The target is a DUF4865 family protein from Actinomycetes.

Target sequence: MSLHYEVVFTCFLREDTPAPVLGALRWHLGLTEEPPRGYGEEEHAYPLLSPDPHSRLPGGDFASLRLQDEGWGLYSRTYWLDDDMGELVTLLDLLAPHIARPGPGGFFREEDETRPTVFTFRDGAYEALKP

Starting minibinder: MLRFQDRDFENLEDALDYLVDFFADQLEGLARAFGVPFDYDEVRDALQDIVDDGAPDGYTEDDYLDAFFDFYDEQFEEFARLSQ

Predicted starting complex, target first:
């Protein structure tokens, strides 16, 4: 069986996040069909947070970006192949400069593994913590 | 900038305290995304009950995480159902 991961983002972006960043996120989430001009035109670019109709996660995949009191609430759950895990840095680099609420902002875990790796954001940067 | 890296907690008690808060916060965010009612204190108490119930049963770290993710998955399915 191919190795899969659950990848979850639960974070807030600042209300004044630049429109190109929000556009890139909407494209990654599958909320728009095309990326903003100039984004994702590099080799191998594809939307990373689009719900997978073949997801084996209980309850399936989920993608949402909504403006709330705290800022732009990003809530996504995706079922990734091991080959996709190299793209985590792409998403974390996109998000970290714009995080409104520092602290934990999501996690990933291998399908058969119990211990998550938590994305922690602070001061425009990120790190992982495996509790 | 800082690079992605793994870290462990010093002991089980600290890891469980972190995990209870972590799962409660994750579920709050998801409930808000689904637009369903959420009682933070009630959910946090349920997660703490998993900790309290596991101790006499000799739960390992993996047993706790299995139980936390079982609870998380149940809540996710319920949130998705209620939002429809």
């Amino acid at each position: 069986m191919s190795l899969h991961y659950e990848v979850v983002f639960t974070c807030f972006l600042r209300e004044d996040t630049p429109a190109p960043v929000l556009g890139a996120l909407r494209w990654h989430l599958g909320l728009t069909e095309e990326p903003p001009r100039g984004y994702g035109e590099e080799e191998h670019a594809y939307p990373l947070l689009s719900p997978d109709p073949h997801s084996r996660l209980p309850g399936g995949d989920f993608a949402s970006l909504r403006l709330q009191d705290e800022g732009w609430g990003l809530y996504s759950r995706t079922y990734w192949l091991d080959d996709d895990m190299g793209e985590l840095v792409t998403l974390l680099d996109l998000l970290a400069p714009h995080i409104a609420r520092p602290g934990p902002g999501g996690f990933f875990r291998e399908e058969d593994e119990t211990r998550p790796t938590v994305f922690t954001f602070r001061d425009g940067a990120y790190e992982a913590l495996k509790p | 900038m800082l690079r992605f890296q793994d870290r462990d907690f010093e002991n089980l008690e600290d890891a469980l305290d972190y995990l209870v808060d972590f799962f409660a916060d994750q579920l709050e965010g998801l409930a808000r995304a689904f637009g369903v009612p959420f009682d933070y204190d009630e959910v946090r108490d349920a997660l703490q009950d998993i900790v309290d119930d596991g101790a006499p049963d000799g739960y390992t770290e993996d047993d706790y995480l299995d139980a936390f993710f079982d609870f998380y998955d149940e809540q996710f399915e319920e949130f998705a159902r209620l939002s429809q």

Nothing was measured in a lab: every structure and every effect on binding here is a model's prediction.

The first design made Asp6Pro+Phe69Asn, replacing two binder residues with no stable target contact. The pair seemed to help predicted binding and became the baseline. The binder shifted, with Asn69 in helix 3 meeting target Arg109 and hydrogen bonding to the target's Thr114 backbone, while Pro6 grazed target Lys130. The new bond may have helped, though neither mutation was tested alone.

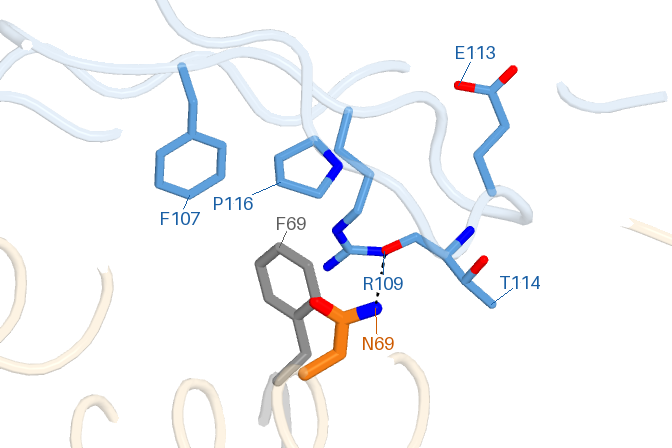
Phe69Asn near target Arg109 and Thr114, with the old side chain gray, the new one orange and target residues blue. Here and below, any dashes link polar atoms that lie close in one sampled model; some don't hold up in repeat predictions, and the text doesn't count them.

Ala33Leu changed a helix 1 residue resting against target Phe62 and Tyr75. In silico, it lowered affinity sharply. The binder could no longer be placed reliably, perhaps because leucine did not fit this arrangement of the interface.

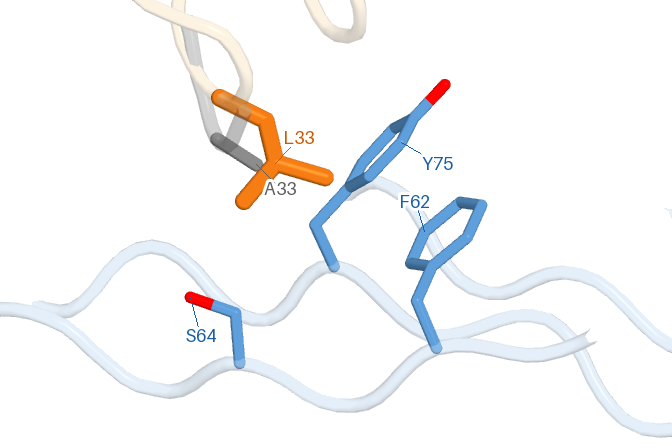
Ala33Leu beside target Phe62, Ser64 and Tyr75.

Pro6Arg+Asp73Glu replaced the loop proline near target Lys130 and a helix 3 aspartate salt-bridged to target Arg77. The model's guess was that binding weakened greatly. Glu73 lost the bridge, and Arg6, despite new contacts, sat near the positive target Arg115. Either could have been costly.

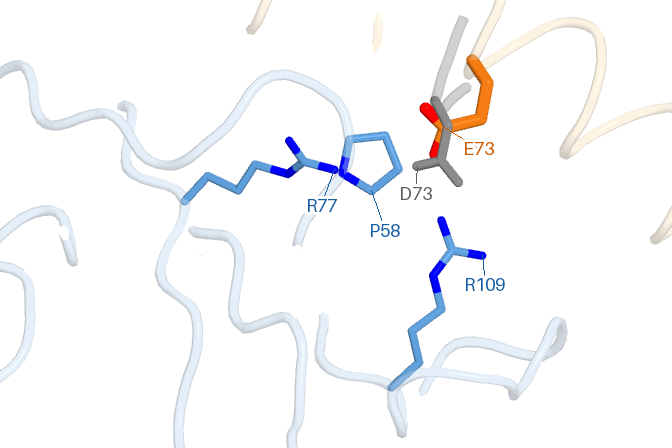
Asp73Glu beside target Pro58, Arg77 and Arg109.

Phe4Leu altered a loop residue with no lasting hold on the target. Bearing this mutation, the binder was predicted to bind more strongly, and it became the baseline. Leu4 settled against target Ala128, suggesting that the smaller side chain fitted where the ring had not.

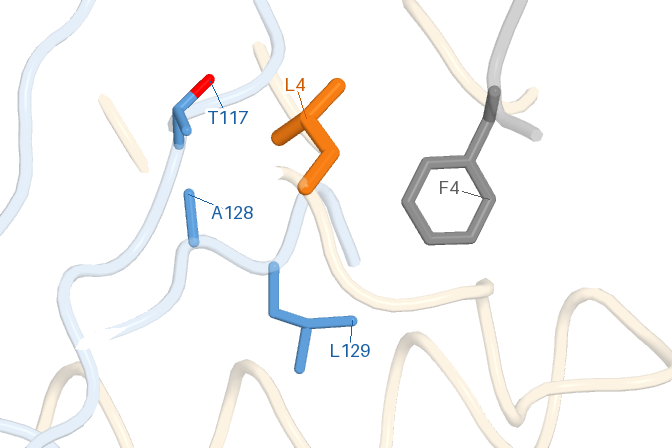
Phe4Leu near target Thr117, Ala128 and Leu129, with the old binder overlaid on the new pose.

Leu2Val+Phe22Tyr+Phe76Tyr changed three hydrophobic residues, whose target partners included Leu92, Phe107 and Phe62 respectively. The set seemed to hurt predicted binding badly. Both tyrosines hydrogen bonded to the target backbone, but Tyr76 left target Phe62 and Val2 made only glancing contact. Lost packing may have outweighed the new bonds.

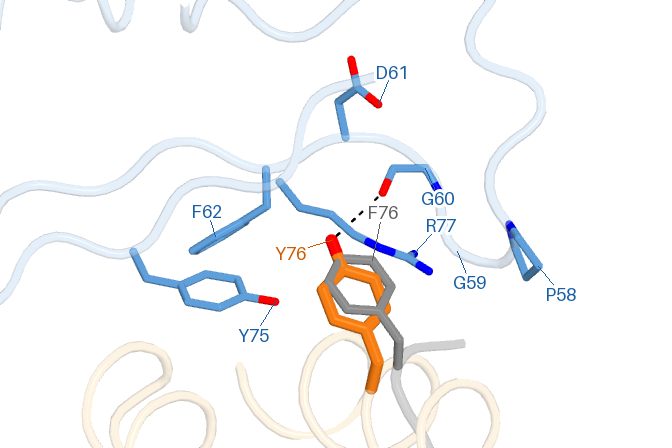
Phe76Tyr among target Gly59, Gly60, Phe62, Tyr75 and Arg77.

Glu61Tyr replaced a helix 3 glutamate that formed a salt bridge with target Arg115. Computed affinity fell steeply. Tyr61 lay against target Arg115 and Pro131, and binder Asp62 lost its hydrogen bond to target Thr114. The ring was apparently a poor substitute for the charge pair.

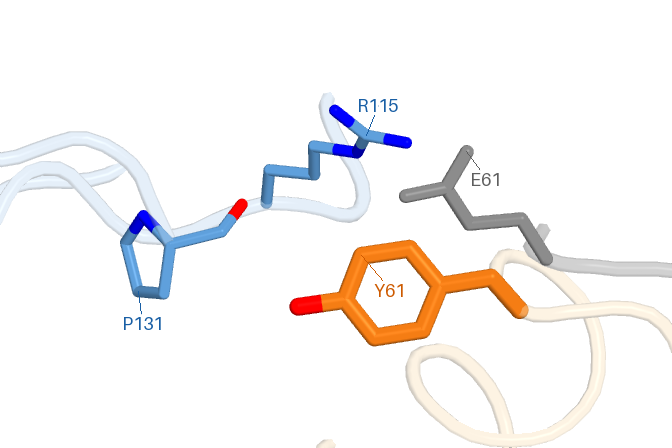
Glu61Tyr beside target Arg115 and Pro131.

Next came Gln5Asp+Arg7Glu+Gln26Glu+Val43Ala. Gln5 had brushed target Ala128, Arg7 lay near target Arg115, Gln26 hydrogen bonded to target Thr10, and Val43 made no stable contact. The model judged binding much weaker. Glu26 kept its bond, but neither new loop acid found a partner, and binder Arg32 lost a backbone hydrogen bond to target Arg66. No single cause stood out.

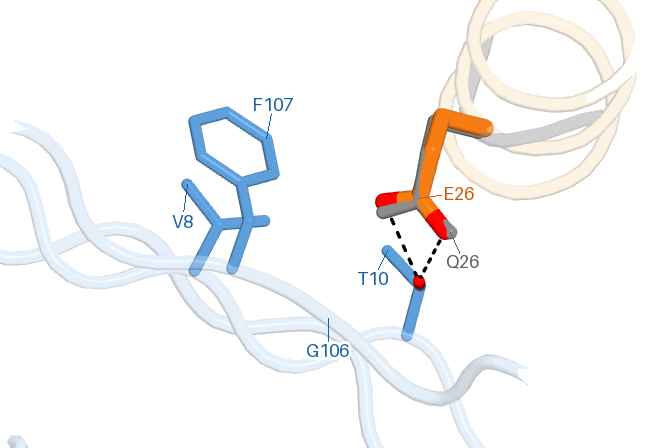
Gln26Glu near target Val8, Thr10, Gly106 and Phe107.

Arg3Gln+Ala15Glu+Leu19Val+Phe76Met changed an unengaged arginine, two helix 1 residues by target Pro131, and the ring lying on target Gly59, Phe62 and Arg77. With these mutations, the binder was expected to bind far less strongly. Glu15 gained a salt bridge to target Arg115, but Val19 scarcely reached the target and Met76 kept only target Arg77. Thinner hydrophobic packing was a plausible cause.

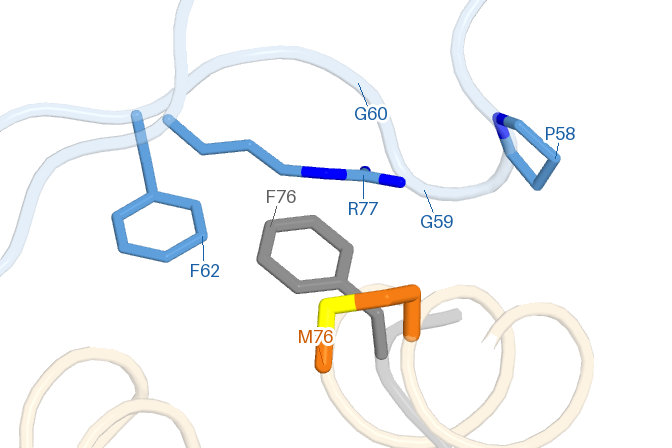
Phe76Met beside target Gly59, Phe62 and Arg77.

Phe22Ser removed a helix 1 ring nestled against target Pro104, Phe107 and Val118. It seemed to hurt modelled binding severely. No reliable bound arrangement emerged, probably because a small polar serine could not cover this hydrophobic patch.

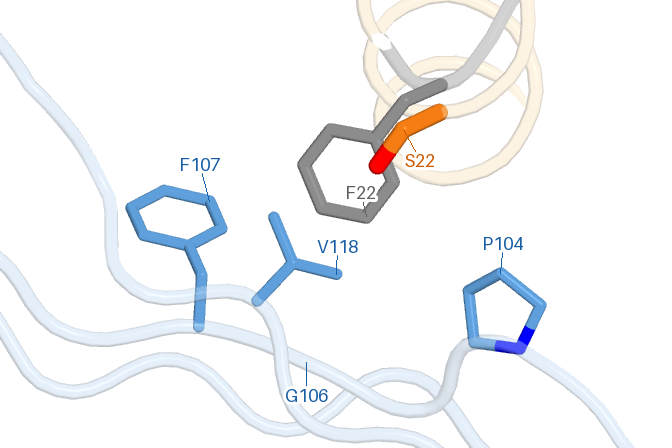
Phe22Ser facing target Pro104, Phe107 and Val118.

In Ala15Leu+Tyr18Phe+Glu77Ile, the alanine had skimmed target Pro131, the tyrosine lay on target Leu129 and Pro131, and the glutamate touched target Pro58. In silico, affinity rose, and all three mutations joined the baseline. Leu15 now sat against target Pro131, the other two kept their partners, and binder Asp62 gained a salt bridge to target Arg115. Greasier side chains may have suited these nonpolar neighbors, though their separate contributions were unknown.

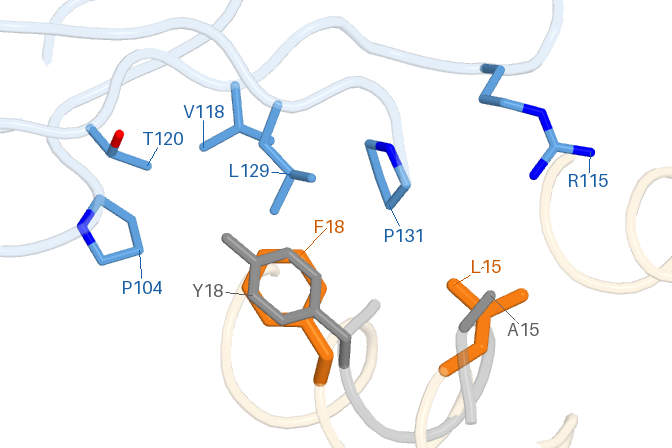
Ala15Leu+Tyr18Phe near target Val118, Leu129 and Pro131.

Gln26Glu was then tried alone, at the residue hydrogen bonded to target Thr10. The model's guess was essentially unchanged binding, so the baseline stayed. Glutamate kept the bond, suggesting that either amide or acid could serve.

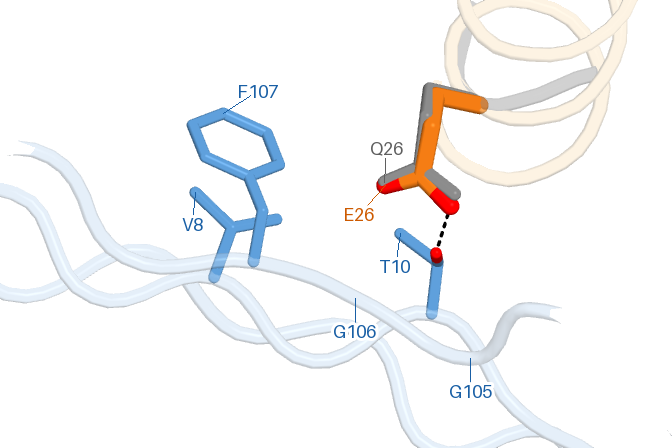
Gln26Glu beside target Thr10, Gly106 and Phe107.

Ala33Phe put a ring in place of the methyl touching target Phe62 and Tyr75. Bearing it, the binder was predicted to bind much less strongly. Phe33 added contact with target Ser64, while binder Asp62 lost its hydrogen bond to target Thr114. The bulk may have disturbed the fit elsewhere.

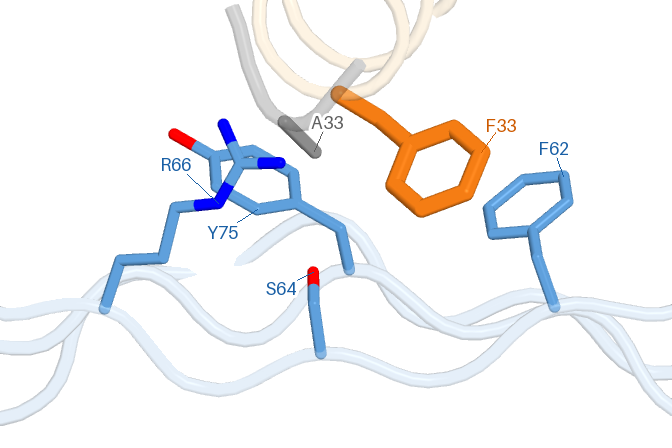
Ala33Phe near target Phe62, Ser64, Arg66 and Tyr75.

Asp66Gln changed a helix 3 residue that just reached target Thr114. It seemed not to matter for predicted binding and was not kept. Gln66 made fuller contact with that threonine, apparently to little benefit.

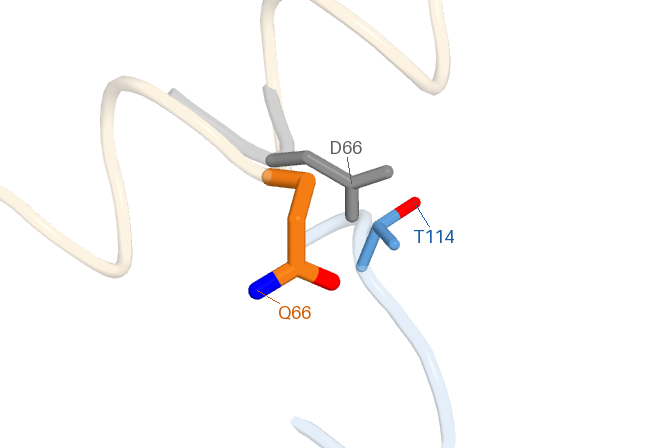
Asp66Gln beside target Thr114.

Gln5Ser+Gln26Glu+Gly29Asn+Ala33Phe followed. Gln5 by now lay along target residues 127 to 129, Gln26 bonded to target Thr10, and Gly29 and Ala33 bordered target Tyr75. Computed affinity increased, making this the baseline. Ser5 kept a backbone bond to target Ala128, while Glu26 and Asn29 hydrogen bonded to the backbones of target Gly106 and Pro104 respectively. Phe33 left target Phe62 for a broader patch including Phe12, Leu74 and Tyr75. Since Ala33Phe alone had fared badly, its companions probably let the ring sit differently.

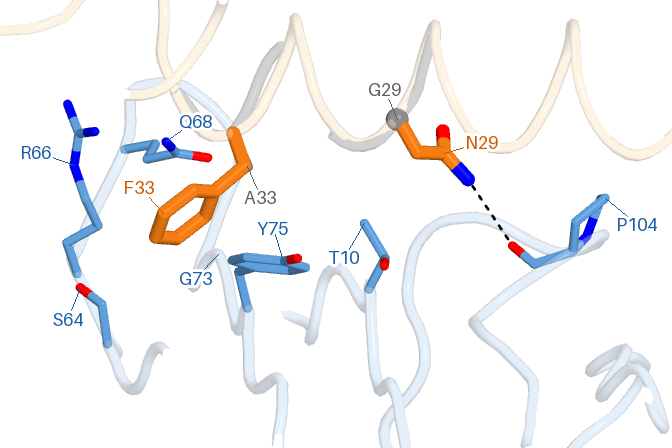
Gly29Asn+Ala33Phe near target Arg66, Tyr75 and Pro104, with the old binder overlaid on the new pose.

Leu30Arg replaced a helix 1 leucine leaning on target Tyr75. The model judged that it greatly weakened binding. Arg30 hydrogen bonded to that tyrosine, but binder Phe33 lost target Phe12 and Leu74, and binder Glu26 lost its bond to target Gly106. The long, charged side chain likely unsettled its neighbors.

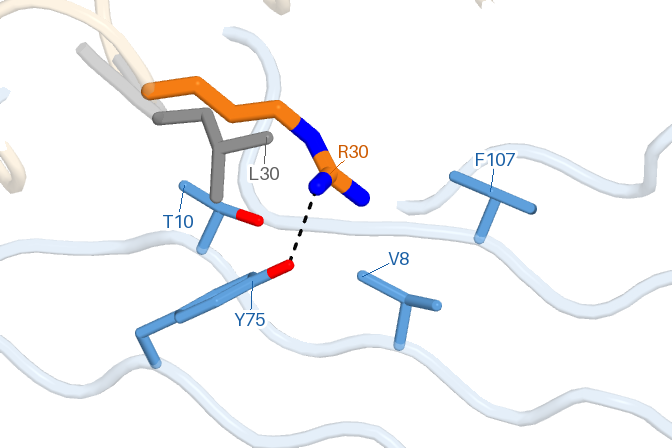
Leu30Arg among target Val8, Thr10, Tyr75 and Phe107.

Phe9Val shrank a loop residue spanning target Leu129 and Pro131. With valine there, the binder was expected to bind less strongly. Val9 reached only the proline, suggesting that it was too short to cover both.

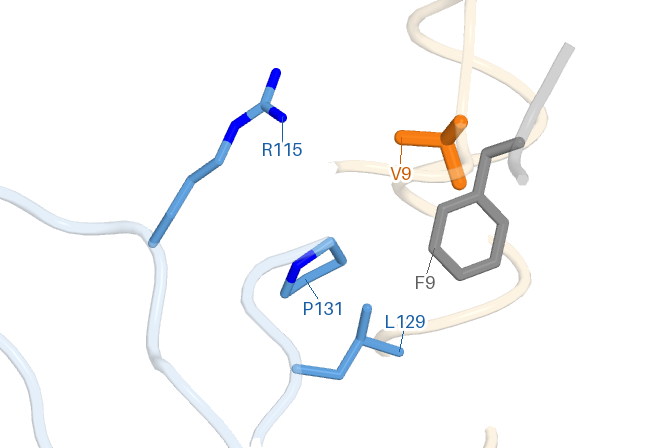
Phe9Val near target Arg115, Leu129 and Pro131.

Leu4Val+Glu61Asp+Leu65Asp changed the leucine on target Ala128, the glutamate paired with target Arg115, and a leucine against target Thr114 and Arg115. The trio seemed very harmful to predicted binding. Val4 moved to target Thr117, and the shorter Asp61 lost its salt bridge. Asp65 formed one instead, which apparently did not compensate.

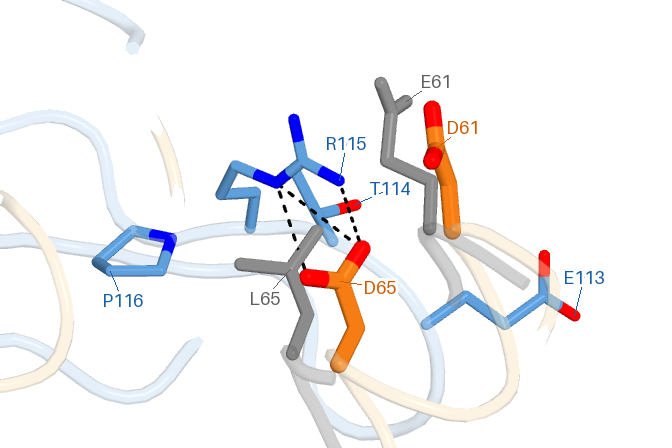
Glu61Asp+Leu65Asp beside target Thr114 and Arg115.

Leu4Thr+Phe18Val+Phe33Leu trimmed the same loop leucine, the ring on target Val118, Leu129 and Pro131, and the ring by target Phe12 and Tyr75. In silico, affinity dropped sharply. Thr4 moved to target Thr117, Val18 kept only target Pro131, and Leu33 no longer lay against target Ser64 or Arg66. The smaller side chains probably covered too little surface.

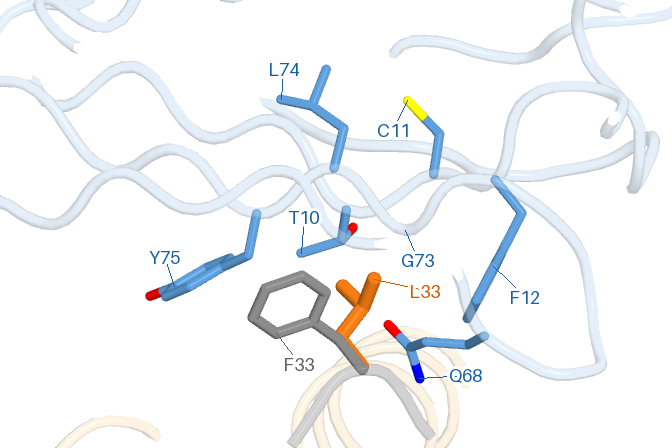
Phe33Leu among target Thr10, Phe12, Leu74 and Tyr75.

The best design was therefore the baseline completed by Gln5Ser+Gln26Glu+Gly29Asn+Ala33Phe, which also carried Phe4Leu, Asp6Pro, Ala15Leu, Tyr18Phe, Phe69Asn and Glu77Ile. Its predicted binding was far better than the starting design's.

Final sequence: MLRLSPRDFENLEDLLDFLVDFFADELENLARFFGVPFDYDEVRDALQDIVDDGAPDGYTEDDYLDAFNDFYDEQFIEFARLSQ

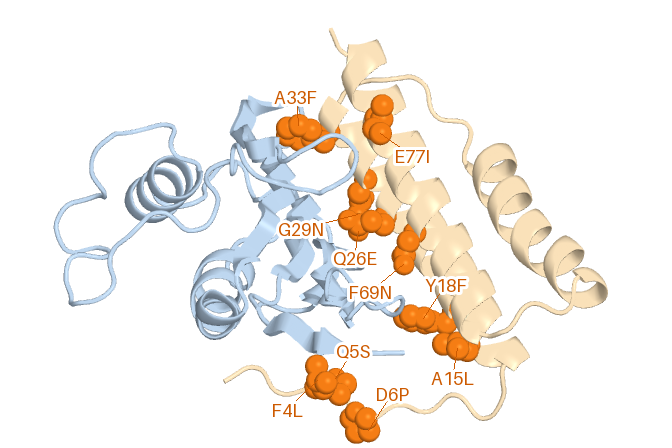
The final complex, with the target pale blue, the binder pale orange and side chains that differ from the start as orange spheres.

For this target, the predictions favored broad hydrophobic coverage. Binder Phe22 covered target Pro104, Phe107 and Val118, and binder Phe76 lay on target Phe62. Near the target's C-terminus, the favored binder residues were phenylalanines at 9 and 18 and leucines at 2, 4, 15 and 19, though many were tested only in combination. Position 30 did better with leucine than arginine, and a ring at 33 was favored only alongside Ser5, Glu26 and Asn29.

Around that core, the predictions favored polar groups with suitable reach: binder Glu61 and Asp73 paired with target Arg115 and Arg77, and binder asparagines at 29 and 69 bonded to the target backbone. They argued against shrinking the contacting rings, enlarging position 33 on its own, or trading established packing and charge pairs for a new hydrogen bond.